# Tuning a minibinder against a Fagales endonuclease/exonuclease/phosphatase domain

The target is an endonuclease/exonuclease/phosphatase domain-containing protein from the plant order Fagales, and the sequence may cover only one domain. The site is built mostly from β-strands, with adjoining loops and a little helix.

Target sequence: MNLILSWNVKGLNVVEKRLQIRNLLRTWRPDIVCLQETKLEWIARGIVRSIWSCPYIDWLYLGFKGASGGIVLMWDQRLVEKVEEAVGQFSVSCKFKNVGDMGQI

The starting binder, 89 residues long: MEALFADDNGVLIRDKDGNEILFVTDEDAYDALPADEKDEELKKLIKEAEEFLKGVKTKNGKPLNGVAVINPDSDDYFWVYAPPLKKKQ

A model of the two together, with the target as the first chain:
């Protein structure tokens, strides 16, 4: 069983929005987070850490350009493993496998 | 599909496989863009995801935009798909 958070954030350049996201992630503790309409051309580790302060977060993204409003998909590598990815012209998808018993003590 | 919590700004849903999805939404309407994936297996999964998203609404009937979770019955893994959303012109 996984908890996925989906949010059309309508821009990540605003400090208030990043704080709102951080607070939501602290409350719900999701395994996977997808944010839409990031309005960012690229997403570096600094942006990811400003939202989800955990060293085990991996991500992939589709940048803000053309018809794309930007998408970032983030996940906790301790909980799920990316086994495949597909980044289309306008979409993002990932195939995940739950981390096995080694992740449960 | 079962709604565990809903208000004007979000919906918590549990799918048939026990995954929970928290949609945090606005009232914006979006036009879906055509899928541009070339892999035939992924195209099939995308069609399933688009049908899933059409069925997801808030308590007051507002449509949701966001991700879909697709769980093939025969595997230990699942897809998370974020569909294309049309950028306002």
């Amino acid at each position: 069983m996984n908890l996925i958070l989906s949010w059309n954030v309508k821009g990540l350049n605003v400090v208030e929005k990043r704080l709102q996201i951080r607070n939501l992630l602290r409350t719900w503790r999701p395994d996977i987070v997808c944010l839409q309409e990031t309005k960012l051309e690229w997403i570096a580790r600094g942006i990811v850490r400003s939202i989800w302060s955990c060293p085990y977060i991996d991500w992939l993204y589709l940048g803000f350009k053309g018809a794309s409003g930007g998408i970032v998909l983030m996940w906790d590598q301790r909980l799920v493993e990316k086994v495949e990815e597909a980044v289309g012209q306008f979409s993002v998808s990932c195939k995940f496998k739950n981390v096995g018993d080694m992740g449960q003590i | 599909m079962e709604a565990l919590f809903a208000d004007d700004n979000g919906v918590l849903i549990r799918d048939k496989d026990g995954n929970e999805i928290l949609f945090v939404t606005d009232e914006d309407a979006y036009d879906a863009l055509p899928a541009d994936e070339k892999d035939e297996e992924l195209k099939k999964l995308i069609k399933e995801a688009e049908e899933f998203l059409k069925g997801v609404k808030t308590k007051n009937g507002k449509p949701l935009n966001g991700v879909a979770v697709i769980n093939p019955d025969s595997d230990d893994y699942f897809w998370v798909y974020a569909p294309p959303l049309k950028k306002k012109q």

Every structure and binding change here is computed by a model assessing predicted interfaces, and none is measured. Substitutions are always in the binder, and each variant is compared with the running best, initially the starting design.

## 1. Binder Asn19 and Val80

If I had to sum up asparagine 19 to glutamate with valine 80 to alanine, I'd say predicted binding is far worse. Asn19 hydrogen-bonds to the backbone of target Asn2, while Val80 pairs with target Cys94 and rests against target Phe96. The variant cannot be placed confidently. Losing either the amide donor or the hydrophobic bulk could be responsible.

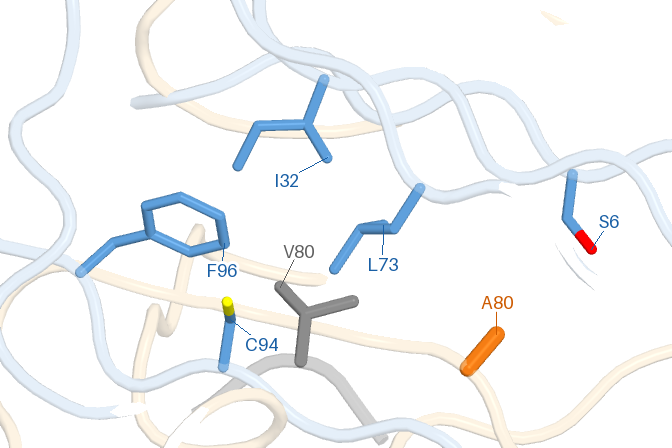
Valine 80 to alanine, laid onto the earlier pose near target Cys94 and Phe96, with the old side chain gray, the new one orange and target residues blue. Throughout, dashed lines are the polar contacts of just the one model drawn; the text follows the consensus of the predictions, so the two can differ.

## 2. Binder Asp28, Glu37 and Leu85

Under aspartate 28 to glycine, glutamate 37 to leucine and leucine 85 to phenylalanine, predicted affinity drops sharply. Asp28 forms a salt bridge with target Lys10, Leu85 touches target Gln36, and Glu37 has no steady partner. No reliable pose emerges. Glycine cannot keep the salt bridge, though it is only one suspect.

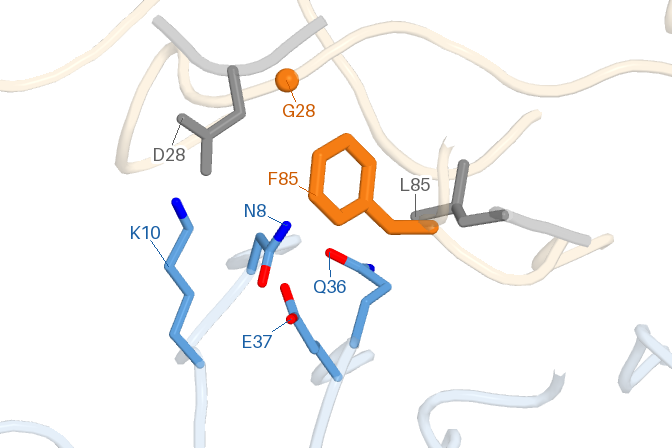
Leucine 85 to phenylalanine and aspartate 28 to glycine, with target Lys10 and Gln36.

## 3. Binder Leu22, Asp28 and Pro83

Next come leucine 22 to phenylalanine, aspartate 28 to leucine and proline 83 to aspartate. The computed verdict is a heavy loss, with the pose unresolved. Leu22 pairs with the backbone of target Ile4 and Ser6 and lies against target Leu5 and Trp28, where a ring may not fit. The salt bridge goes again, and a charge replaces a proline that grazes target Ile71 and Phe90.

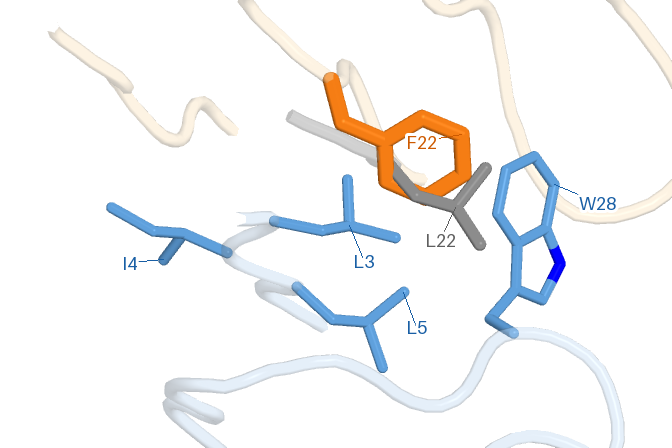
Leucine 22 to phenylalanine, with target Ile4, Leu5 and Trp28.

## 4. Binder Ile21, Asp26 and Lys87

What isoleucine 21 to tryptophan, aspartate 26 to tyrosine and lysine 87 to leucine do to predicted binding is weaken it greatly. Ile21 covers target Ile4, Asp26 also bridges to target Lys10, and Lys87 hydrogen-bonds to the backbone of target Gly66. Added bulk or lost polar contacts might explain why the variant has no dependable placement.

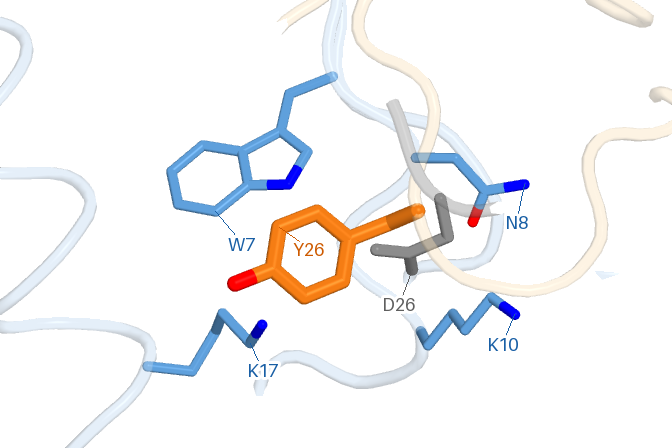
Aspartate 26 to tyrosine, laid onto the earlier pose near target Trp7 and Lys10.

## 5. Binder Leu42 and Asn65

In short, leucine 42 to tyrosine with asparagine 65 to aspartate is predicted to be far worse. Leu42, in a helix, only brushes target Ala86 and Ser93, and the loop residue Asn65 is equally marginal at target Ser6 and Gln36. Such light contacts don't explain why the pose becomes uncertain.

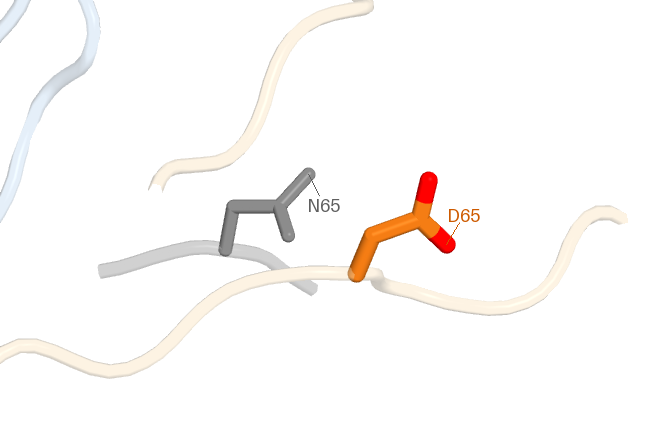
Asparagine 65 to aspartate, laid onto the earlier pose, with no target residue close enough to draw.

## 6. Binder Asp36 and Gly66

With aspartate 36 to glutamate and glycine 66 to alanine, expected affinity goes down. Asp36 sits against target Gly88 and Gln89, hydrogen-bonding to the latter's backbone, while Gly66 skims target Ser6 and Gln36. The model settles on no pose. Glutamate keeps the charge but reaches farther, and alanine restricts the backbone, so either could matter.

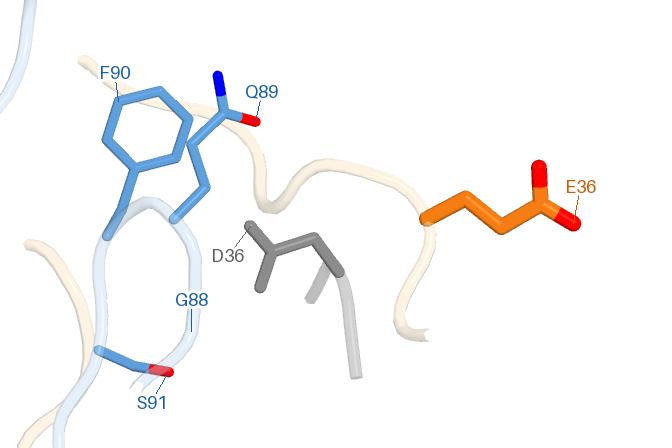
Aspartate 36 to glutamate, beside target Gly88, Gln89 and Phe90.

## 7. Binder Gly66 and Asp76

Glycine 66 to alanine returns, now with aspartate 76 to glycine. The modelled verdict is a loss, again without a trustworthy pose. Asp76 makes only glancing contact with target Lys97 and Asn98. Alanine 66 is common to this variant and the last, suggesting the position needs glycine's small size or flexibility, though neither variant isolates it.

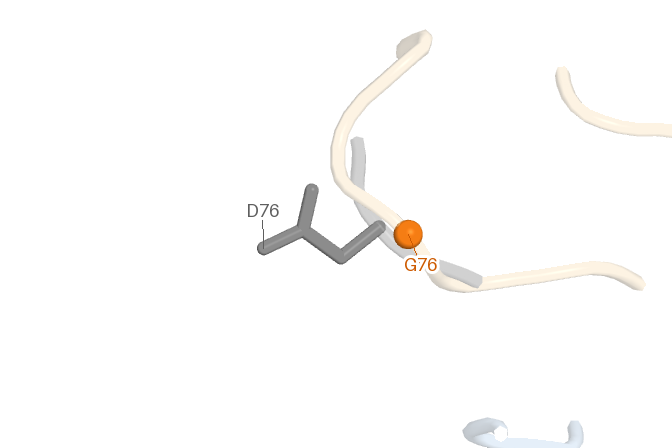
Aspartate 76 to glycine, with no target residue within drawing range.

## 8. Binder Phe78 and Val80

The effect of phenylalanine 78 to valine and valine 80 to isoleucine is to weaken predicted binding severely. Both sit on the strand that pairs with target Cys94 and Phe96, and Phe78's ring meets target Asn2, Ile32 and Phe96. The variant lacks a convincing pose. Valine probably cannot fill the ring's space, and isoleucine may crowd its own.

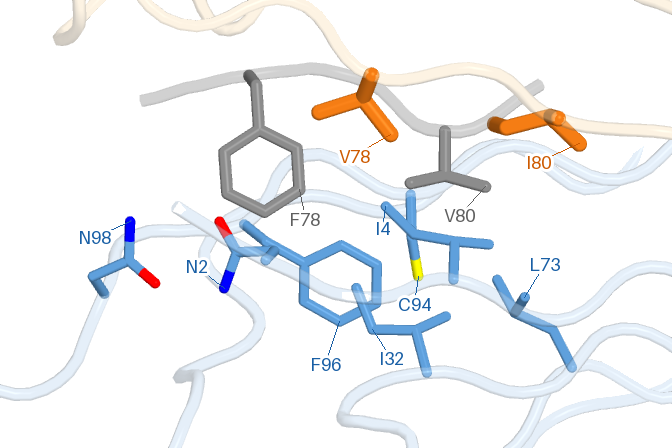
Phenylalanine 78 to valine and valine 80 to isoleucine, laid onto the earlier pose near target Ile32 and Phe96.

## 9. Binder Glu20, Ile21 and Leu33

My word for glutamate 20 to phenylalanine, isoleucine 21 to serine and leucine 33 to phenylalanine, going by the prediction, is worse. Glu20 pairs its backbone with target Asn2 and Ile4, and Leu33 leans on target Phe90. The new placement is unclear. Serine may offer target Ile4 too little hydrophobic surface, where tryptophan perhaps offered too much.

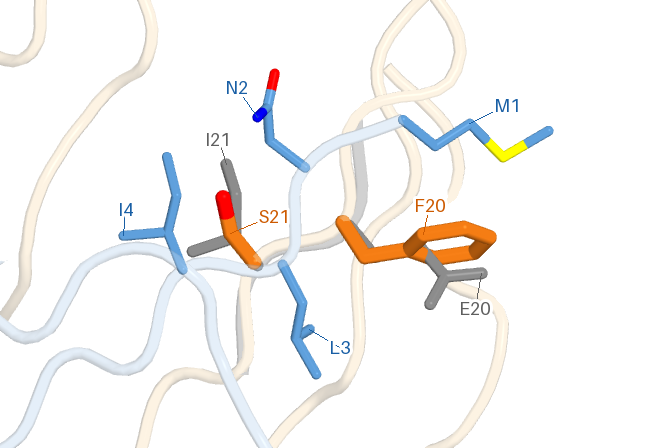
Glutamate 20 to phenylalanine and isoleucine 21 to serine, with target Asn2 and Ile4.

## 10. Binder Val24 and Glu37

Under valine 24 to tyrosine and glutamate 37 to lysine, computed affinity falls steeply and the pose is undetermined. Val24 pairs with target Ser6 and nestles against target Trp7, where tyrosine may be too large. Glu37 has no steady contact to lose, although reversing its charge could still matter.

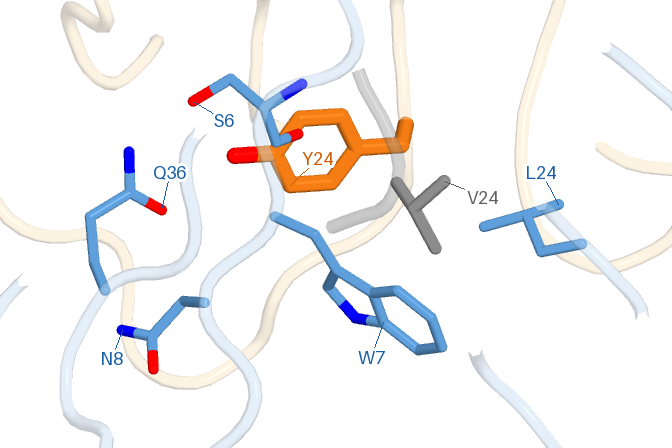
Valine 24 to tyrosine, with target Ser6, Trp7 and Leu24.

## 11. Binder Leu33 and Tyr77

For leucine 33 to arginine with tyrosine 77 to tryptophan, the predicted verdict is a large loss. Leu33 gives target Phe90 a nonpolar partner, and Tyr77 lies along target Lys95 and Lys97. The variant has no well-defined pose, and either the new charge or the larger ring could be the cause.

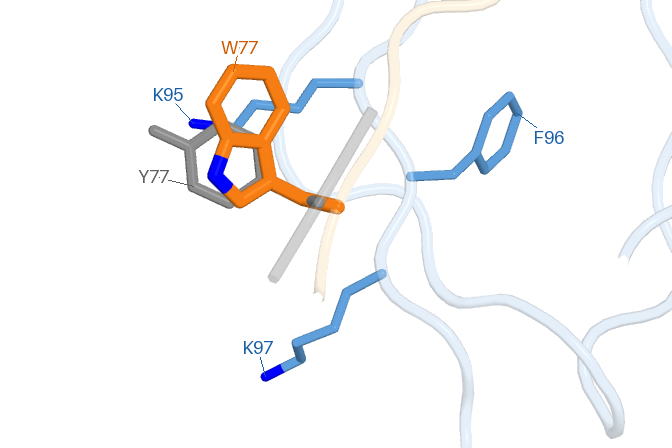
Tyrosine 77 to tryptophan, beside target Lys95, Phe96 and Lys97.

## 12. Binder Glu37 and Leu42

What glutamate 37 to aspartate and leucine 42 to valine do to predicted binding is strengthen it, and this becomes the running best. Both side chains shorten, and neither holds a steady target contact. Elsewhere, binder Asp26 stops packing against target Lys10, and binder Lys87 loses its hydrogen bond to target Gly66. The contacts don't account for the gain.

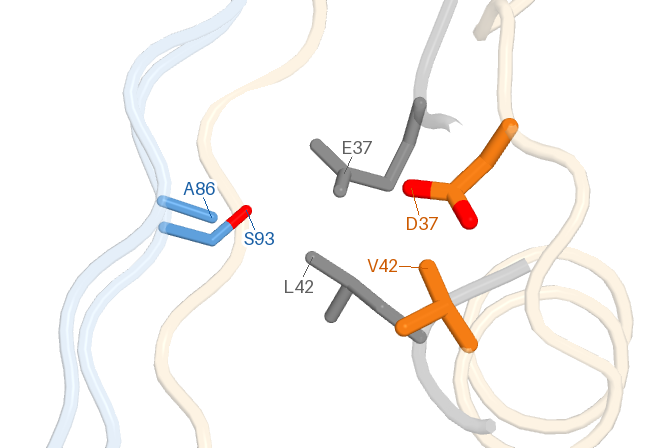
Glutamate 37 to aspartate and leucine 42 to valine, with target Ala86 and Ser93.

## 13. Binder Asp36, Ala68 and Pro84

Summing up aspartate 36 to glutamate, alanine 68 to valine and proline 84 to lysine, the prediction is far better. All three are carried forward.

Pro84 touches target Phe90 and Ser91. Lys84 instead lies against target Leu62 and Phe90, hydrogen-bonds to the backbone of target Gln89, and pairs its own backbone with that Phe90. Proline has no backbone NH, so replacing it plausibly extends the strand pairing, though the credit cannot be separated.

Asp36 has no steady partner by this stage, and Glu36 just grazes target Phe90; its presence here shows that glutamate can be tolerated despite variant 6. Position 68 makes no steady contact before or after. Binder Lys38 gains a hydrogen bond to target Ser93, while binder Leu22 and Val69 let go of target Leu5 and Ile4, respectively.

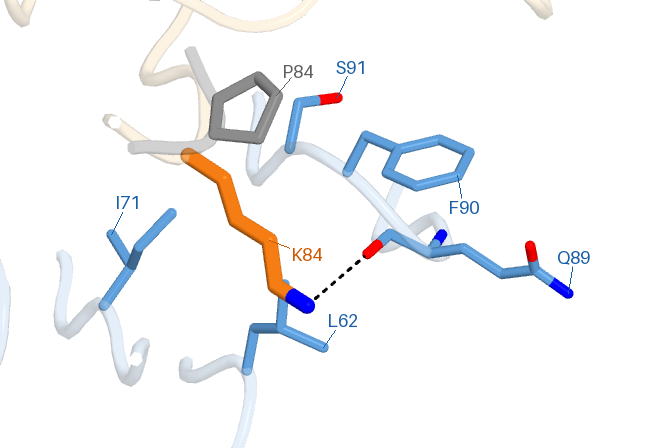
Proline 84 to lysine, with target Leu62, Gln89 and Phe90.

## 14. Binder Phe78 and Lys84

With phenylalanine 78 to leucine and lysine 84 to methionine, modelled affinity goes down. Both keep their backbone pairing, which points toward the side chains. Leu78 still touches target Asn2 but no longer packs against target Ile32 or Phe96. Met84 keeps target Phe90, trades target Leu62 for Ser68, and loses the hydrogen bond to target Gln89. Binder Trp79 also slips off target Glu84 and Cys94.

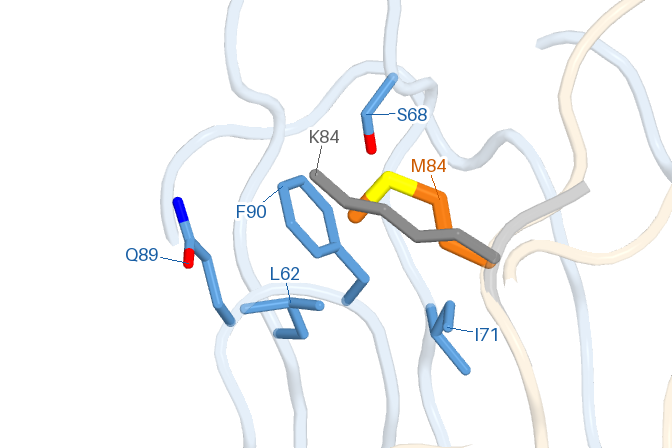
Lysine 84 to methionine, with target Leu62, Ser68, Gln89 and Phe90.

## 15. Binder Phe23 and Trp79

Take phenylalanine 23 to threonine and tryptophan 79 to isoleucine. The computed verdict is a major loss, and the model cannot place the variant with confidence. Phe23 covers target Ser6, and Trp79 spreads across target Glu84, Ser93, Cys94 and Lys95. The smaller, branched replacements probably cannot match those broad aromatic faces.

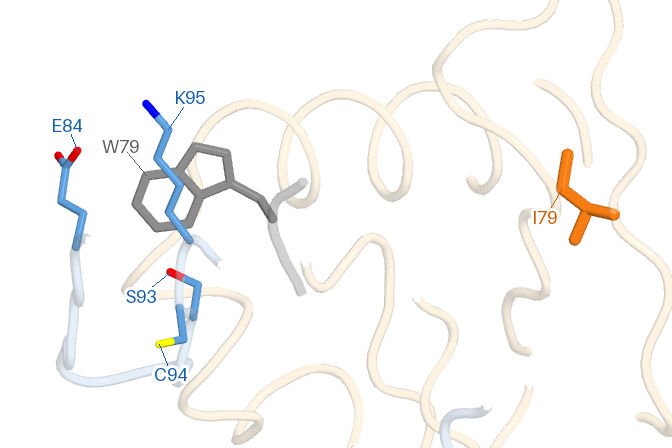
Tryptophan 79 to isoleucine, laid onto the earlier pose near target Glu84, Ser93 and Lys95.

## 16. Binder Val24, Pro34 and Gly66

Together, valine 24 to methionine, proline 34 to isoleucine and glycine 66 to leucine weaken predicted binding drastically, leaving no credible pose. Val24 now touches target Leu5 as well as Trp7, while Pro34 only skirts target Phe90. Positions 24 and 66 are both enlarged again, so crowding is a reasonable guess.

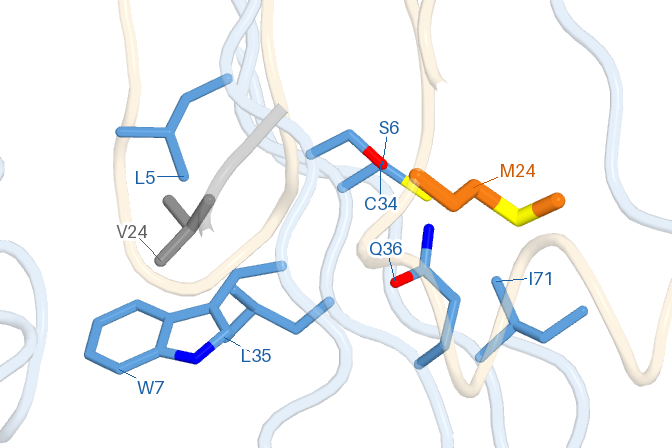
Valine 24 to methionine, laid onto the earlier pose near target Leu5, Ser6 and Trp7.

## 17. Binder Val67 and Leu85

In a word, valine 67 to leucine with leucine 85 to methionine is predicted to be better, and both are kept. Val67 sits against target Ser6 and Cys34, whereas Leu67 only brushes target Ser6 and Gln36. Met85 retains leucine's contact with that glutamine.

The gain may be indirect, since binder Asp37 now meets target Phe90 and hydrogen-bonds to the backbone of target Gln89 and Phe90. Meanwhile, binder Glu20, Val24 and Leu33 lose contact with target Met1, Leu5 and Phe90, respectively.

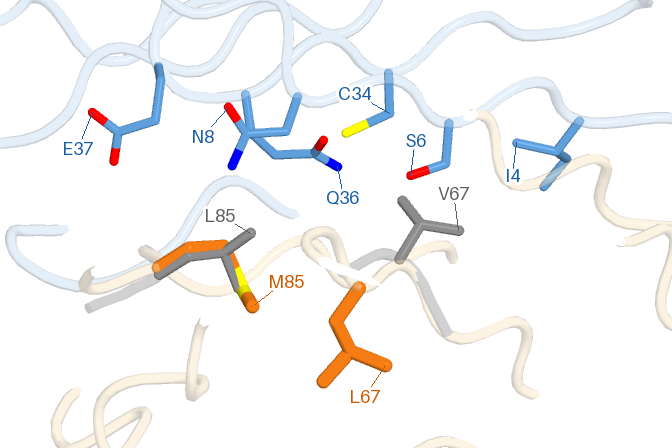
Valine 67 to leucine and leucine 85 to methionine, with target Ser6, Cys34 and Gln36.

## What this target wants from a binder

The overall best is variant 17, which carries the substitutions from variants 12, 13 and 17. It has a confidently modelled interface and is predicted to bind far better than the start.

Final sequence: MEALFADDNGVLIRDKDGNEILFVTDEDAYDALPAEDKDEEVKKLIKEAEEFLKGVKTKNGKPLNGLVVINPDSDDYFWVYAPKMKKKQ

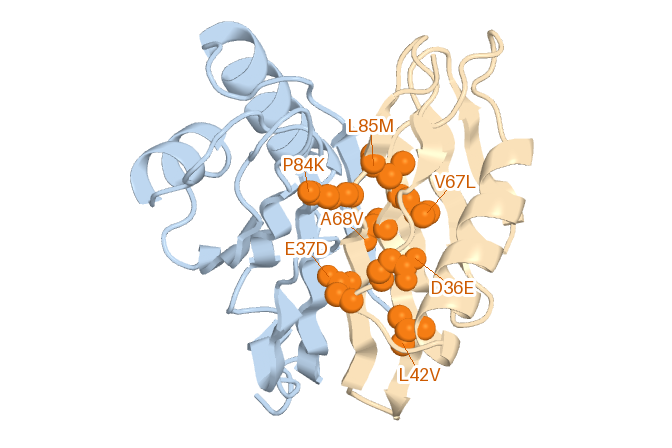
The final complex, with the target pale blue, the binder pale orange and side chains that differ from the start as orange spheres.

The predictions favor two stretches of backbone pairing. Binder residues 20, 22 and 24 pair with target Asn2, Ile4 and Ser6, while binder residues 76, 78, 80, 82 and 84 run along the target from Asn98 to Phe90.

Along the first, they favor modest aliphatic side chains at binder positions 21, 22 and 24, against target Ile4, Trp28 and Trp7. Along the second, they favor aromatics at 77, 78 and 79 and valine at 80, with Phe78 and Val80 sharing target Phe96. Binder Val68 adds hydrophobic contact with target Ile4 and Cys34.

The loops suit polar groups. Binder Asp26 and Asp28 hold target Lys10, while binder Asp37 and Lys84 hydrogen-bond to the target backbone around Gln89. Binder Asp73 also forms a salt bridge with target Lys95, though it is never varied.

The predictions argue against shrinking the aromatics, enlarging binder Val24 or Gly66, and removing the acids facing target Lys10. Every variant combines substitutions, so each of these preferences remains an inference.